# Fitting a minibinder to an Orf172 domain protein

The target is a bacteriophage T5 Orf172 DNA-binding domain-containing protein from Gammaproteobacteria, possibly just one domain of it. Its site is built largely from loops bearing aromatic and aliphatic side chains, and the binder is a helical protein of 74 residues.

Target sequence: MVNTAQPTSIADIAYGNVYVMTHSFFSDVIKIGCTPNDPIQHAMTLSANTIGDYTLVFSLQCKNPCNVKKQIRQYLHAKAYVNEFYQVPAEVAERLLKREALRIPMLIDV

Starting binder: QSIVEEILREAREIVLNSGPFDDASAIIEAFNELIARLKKAATGKASERLIERIERIIEYVKEREKEREKKKSQ

Backbone model:
């Protein structure tokens, strides 16, 4: 179990979370992002700053989480919709994030 | 490919790109225009469901604006 008792923002960009979230008004897209902060708190912050609500579906603490997000964007470019949103099932995104965060090469023709 | 898919894409872009300080009246007006385009150009269940979804988004924006106005008066 990861202890989330650290009271201050983890400013270490080298460590943080990659995540998958869904949006309350558009269930056919998912958001894939990165944050140094607690992913549940991050979803609450995003929800307060946009139309609708984000729900955390999956997150993984890893090294260089924003690089992981960037690599996934390159892999999913044909499925990318708007910036950080993708028209793929959340379970597919979860699988890709796990593979990329663990530095497992993806053997997929594009 | 259809006008319904095109308008769905436009509605998603408005929602996903809108910030907390964007003009609520302008956002609602943009959504009302999308509804008008749907009613003019399309019929069927997909169009009706999209209209209902957009109407829910409009109500969300209106309610959020009411809460913001309450905070200003406190």

All structures and effects on binding here are inferred from computer predictions, not measured. Each trial changes the baseline, the best design so far.

## Helix 1, its loop and the rim of the site

Problem: How does E13A/S18D change binding to the target?

Solution: It leaves predicted binding about as is. Binder position 13, in helix 1, gives up its contact with target V82, while loop position 18 trades target I51 for a salt bridge to K31. Gains and losses may cancel.

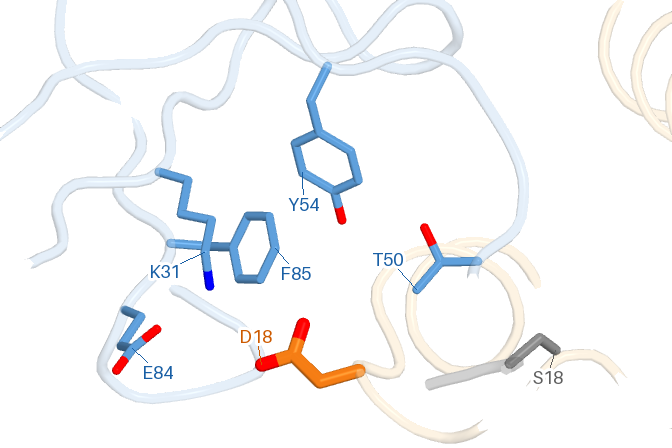
S18D near target K31, T50 and Y54, with the old binder laid onto the new pose (old side chain gray, new orange, target residues blue). Dashes in these pictures mark polar contacts in a single prediction; the text follows the consensus of the predictions, so the two can differ.

Problem: Does R64K, in helix 3, reduce binding?

Solution: No, predicted binding holds. The arginine hydrogen-bonds to the target backbone at A48 and T50, and lysine, another long donor, reaches the backbone of S47 instead.

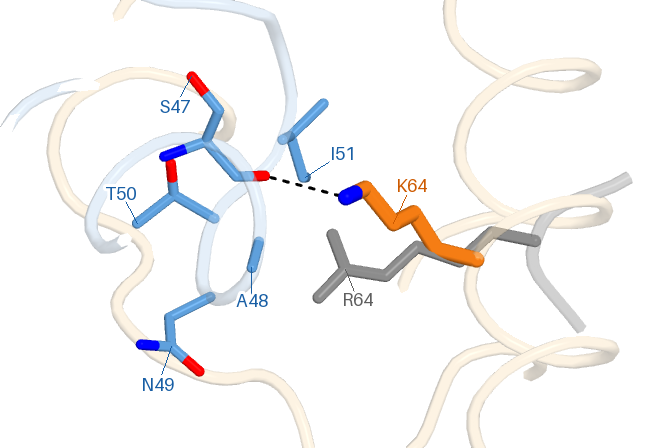
R64K beside target S47, A48 and T50.

Problem: What is the verdict on V15Y: tighter, looser or the same?

Solution: Much looser, as modelled. Binder V15, in helix 1, nestles against target F26 and I51. With tyrosine no reliable binding arrangement emerges, suggesting the space is too small for a ring.

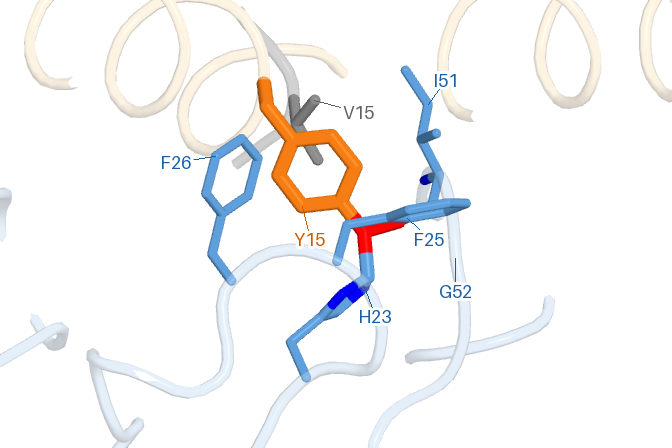
V15Y among target H23, F26 and I51.

Problem: Is L16V affinity-enhancing, affinity-reducing or neutral?

Solution: Neutral in the prediction. Binder L16, in the loop, rests against target H23, Y81 and F85, whereas the shorter valine keeps only F85. Neighboring V15 picks up H23 and a backbone hydrogen bond to target I51, which may compensate.

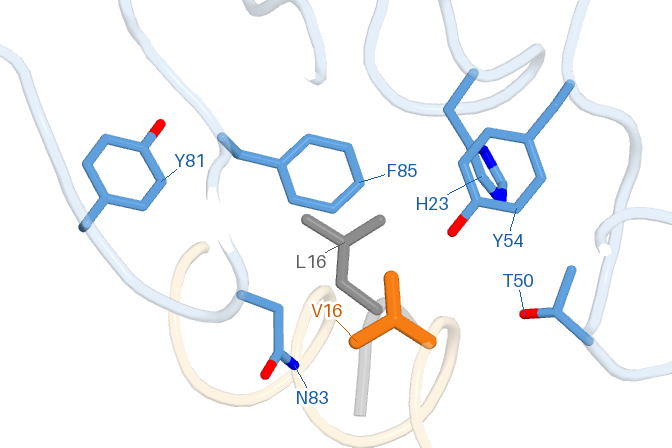
L16V with target H23, Y81 and F85.

Problem: Does R9H/S18Y make the binder stickier?

Solution: No, it is predicted to be about equally sticky. In helix 1, H9 keeps the arginine's contact with target Y81 and adds a hydrogen bond. Binder Y18 extends the serine's contact from target I51 to T50. The extra contacts bring no evident benefit.

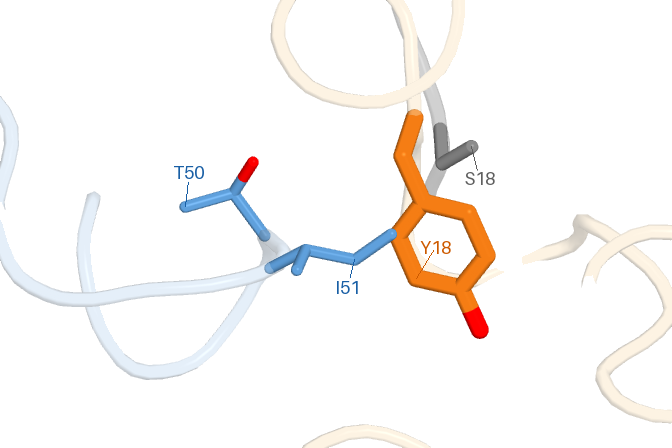
S18Y next to target T50 and I51.

Problem: What does V15L/P20K do to binding?

Solution: It sharply erodes predicted binding. The binder's V15 sits against target F26 and I51, and its loop residue P20 against N49, but the variant cannot be placed with confidence. Given V15Y, crowding at 15 is plausible, though P20K may contribute.

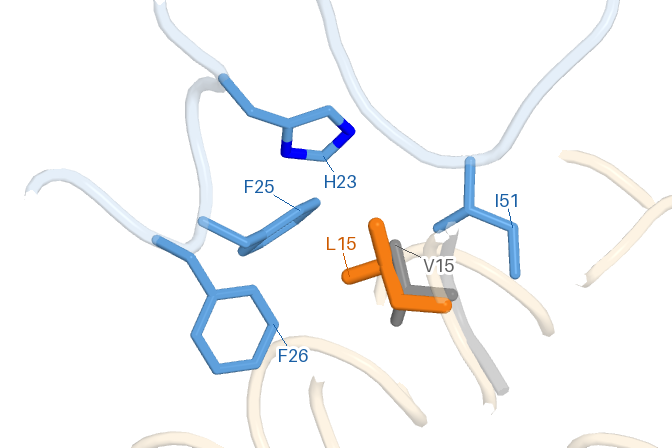
V15L with target F25, F26 and I51.

## Helix 3 and the hydrophobic center

Problem: Does R9K/R53K/Y60F/R64M reduce binding?

Solution: No, it increases predicted binding, and this variant becomes the baseline. Binder K9 retains only the backbone hydrogen bond to target Y81. In helix 3, position 53 swaps contact with target F26 for a hydrogen bond to the F25 backbone. F60 still lies against target F25, I51 and G52, minus the tyrosine's hydrogen bond, and M64 leans on T50 in place of arginine's backbone bonds. A less polar face may suit this greasy patch, but no single change can take the credit.

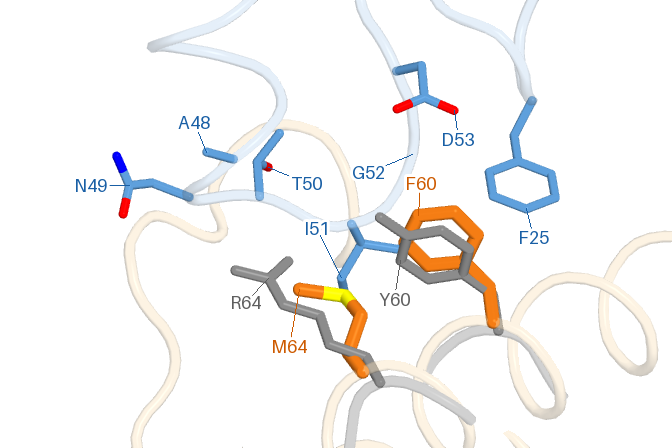
Y60F and R64M with target F25, T50, I51 and G52.

Problem: Is V15L/I57F tighter, looser or the same?

Solution: Far looser by prediction, with no dependable model of the complex. Both changes enlarge side chains that meet target F26, with binder V15 also touching I51 and I57 also touching F25. Overfilling is a likely cause, although neither change is tested alone.

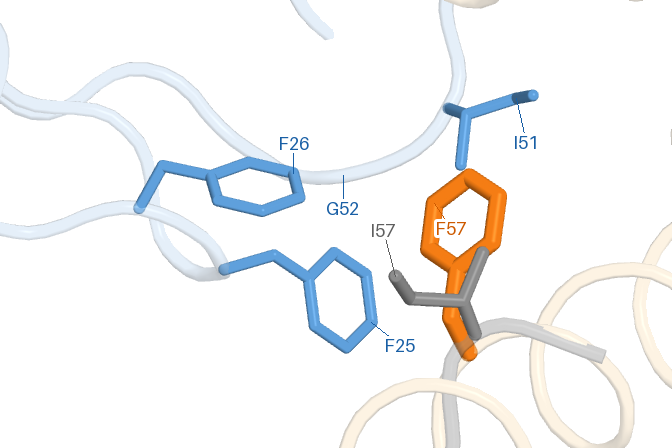
I57F near target F25 and F26, with the variant laid onto the earlier design's pose.

Problem: How would you classify F21D's effect on affinity?

Solution: Computationally neutral. The binder's loop phenylalanine only grazes target I51, and aspartate makes no lasting contact, so there seems to be little to lose.

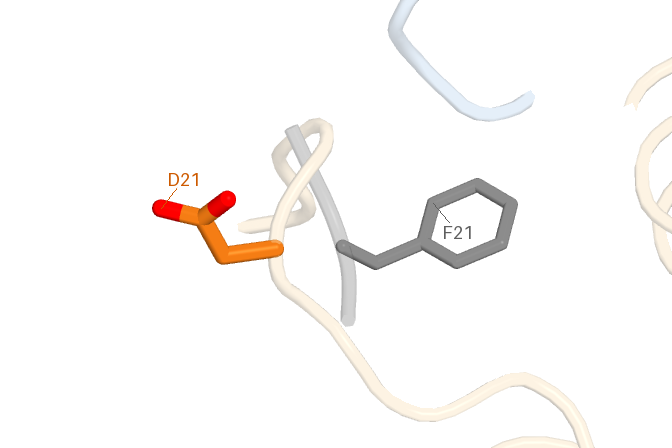
F21D, with the old binder laid onto the new pose and no target residue close enough to draw.

## Helix 1 opposite target F26 and Y81

Problem: Does R12A make the binder stickier?

Solution: Yes, it is predicted to be stickier, and A12 joins the baseline. The arginine forms a salt bridge with target D28 and a hydrogen bond to Y81. Alanine loses both but still touches target F26 and Y81, while binder E13 gains V82 and L16 gains F26. A small side chain probably lets the helix settle closer.

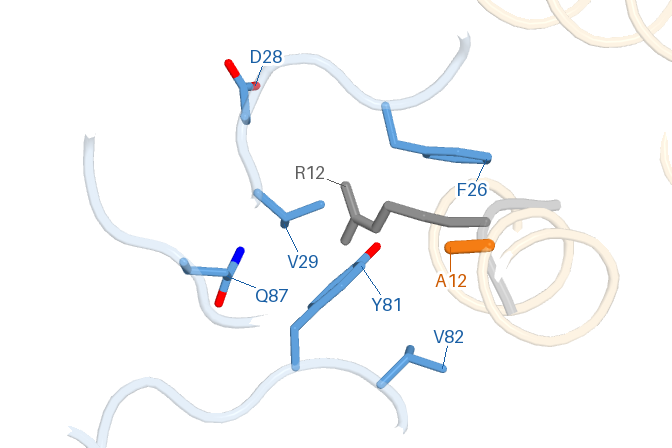
R12A with target F26, D28, Y81 and V82.

Problem: How does A12I alter binding?

Solution: It greatly weakens predicted binding. Isoleucine adds target V82 to alanine's contacts, but binder L16 loses H23, F26 and Y81. Since the longer, flexible arginine is better tolerated, the trouble may be branching close to the backbone, which could prop the helix away.

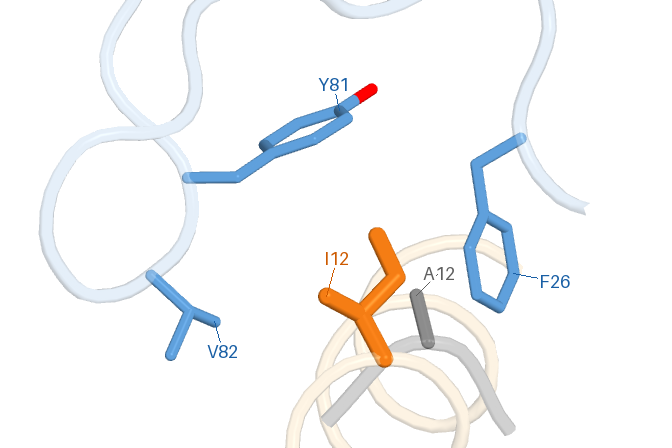
A12I against target F26, Y81 and V82.

Problem: Does E5D weaken binding?

Solution: No, modelled binding holds. Neither acidic residue at this helix 1 position engages the target consistently. Binder L16 loses target Y81, at no apparent cost.

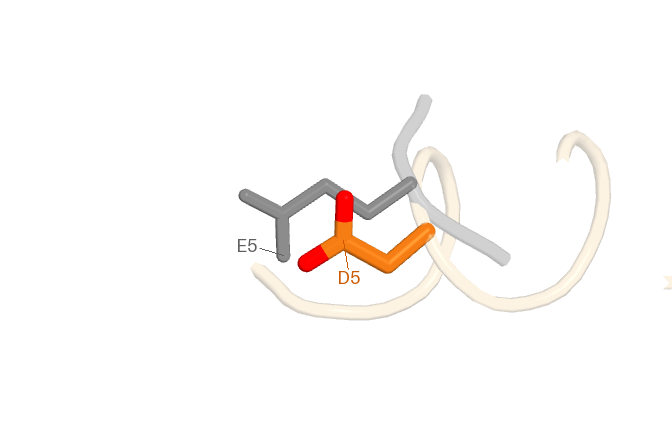
E5D, with no target residue near enough to draw.

## Around the target's T50 loop and the Y81 side

Problem: Is P20G/F60H tighter, looser or the same?

Solution: Tighter in the model, and both changes enter the baseline. Binder H60 keeps the phenylalanine's contacts with target F25, I51 and G52 and adds a hydrogen bond to the G52 backbone. G20, like the proline, only skims the target, but may relax the binder's loop, where F21 now settles onto target I51. Either change could be responsible.

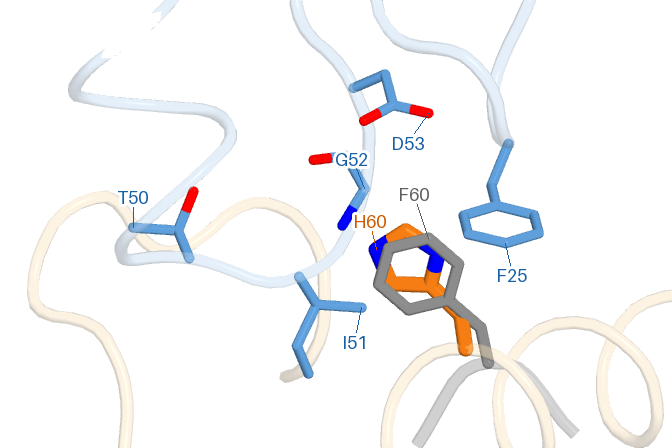
F60H with target F25, I51 and G52.

Problem: Is S18T/G20P/H60Y/M64Q affinity-enhancing, affinity-reducing or neutral?

Solution: Affinity-reducing, by prediction. Binder positions 18 and 20 stay peripheral. Y60 keeps histidine's contacts and adds a hydrogen bond to target D53, while Q64 exchanges methionine's nonpolar contact with T50 for bonds to the S47 and T50 backbone. The extra hydrogen bonds bring no net gain, and this trial cannot single out a culprit.

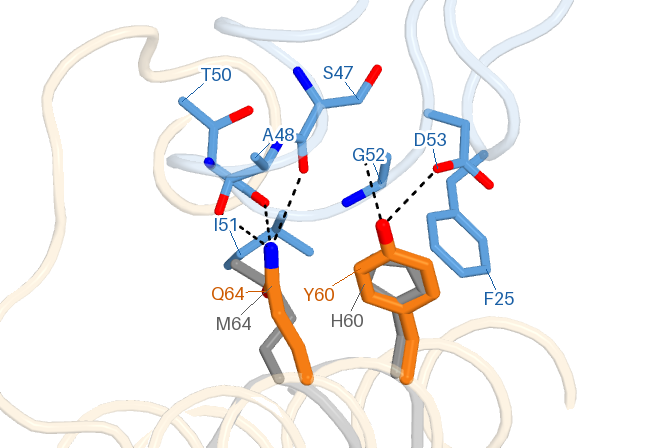
H60Y and M64Q near target S47, T50, G52 and D53.

Problem: Does A12I make the current baseline stickier?

Solution: No, it is predicted to be much less sticky. Isoleucine reaches target V82 but loses Y81, and binder L16 again comes away from H23, F26 and Y81. New target contacts from binder L8 and V15 do not make up for it, reinforcing the idea that branching fits poorly at 12.

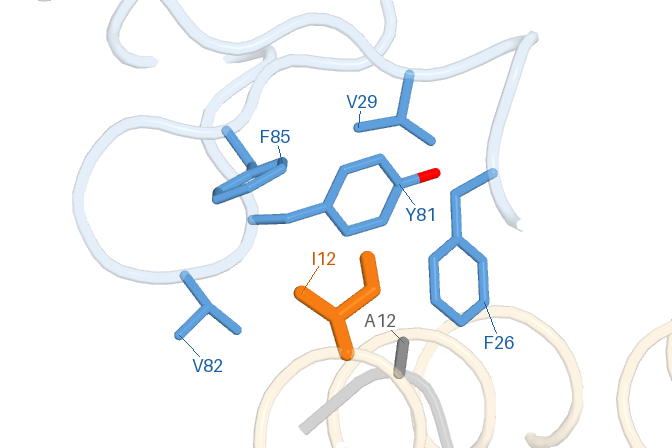
A12I among target F26, Y81 and V82.

Problem: What does H60Y alone do to binding?

Solution: It erodes predicted binding. Tyrosine preserves the contacts with target F25, I51 and G52 and adds a hydrogen bond to D53. Binder I57 regains target F26, while L16 loses Y81. These contacts do not clearly explain the drop, though histidine's smaller ring may fit better.

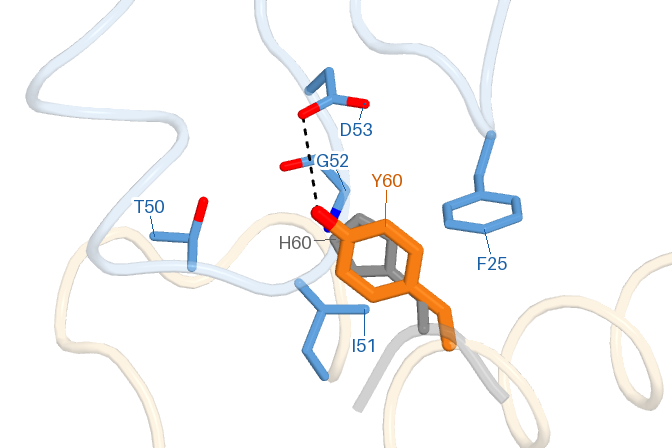
H60Y beside target F25, G52 and D53.

Problem: Does N17M reduce binding?

Solution: No, computed binding holds. Both asparagine and methionine at this binder loop position merely brush target T50 and N83, so the added hydrophobicity probably has little to grip.

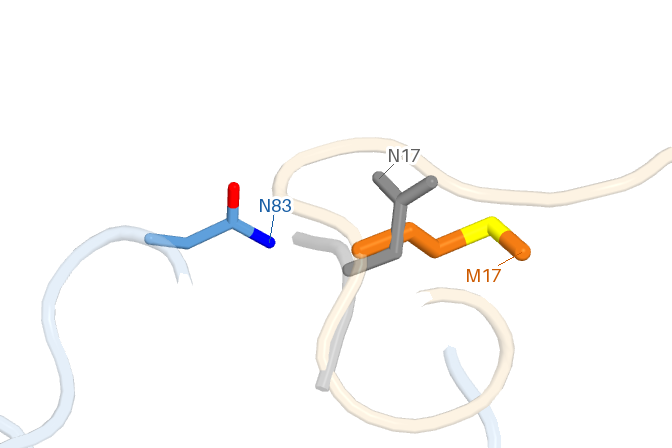
N17M near target N83.

## What this target wants

The best design is the baseline established by P20G/F60H. Relative to the start it carries R9K/R12A/P20G/R53K/Y60H/R64M, and it is predicted to bind far better, with a confidently modelled interface.

Final binder: QSIVEEILKEAAEIVLNSGGFDDASAIIEAFNELIARLKKAATGKASERLIEKIERIIEHVKEMEKEREKKKSQ

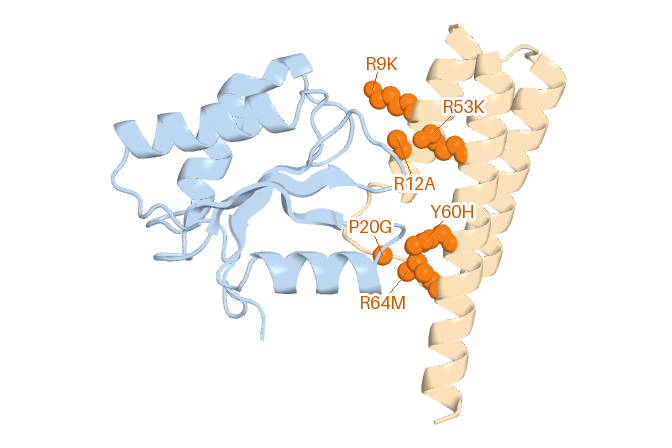
The final complex, with the target pale blue, the binder pale orange and side chains that differ from the start as orange spheres.

The predictions favor compact side chains against target F25, F26, I51 and Y81. On the binder, that means alanine at 12 and valine at 15, supported by hydrophobic L8, I57 and V61. L16 spans target H23, F26, Y81, V82 and F85, although valine is tolerated there in the starting design. At 60, histidine is preferred to tyrosine, covering target F25 and I51 while hydrogen-bonding to the G52 backbone. K9, G20, K53 and M64 belong to improved combinations, but their individual value is unresolved.

Binder positions 5, 17, 18 and 21 appear permissive, and added salt bridges or hydrogen bonds do not reliably help. Above all, the predictions argue against isoleucine at 12 and extra bulk at 15, with a more tentative warning about phenylalanine at 57.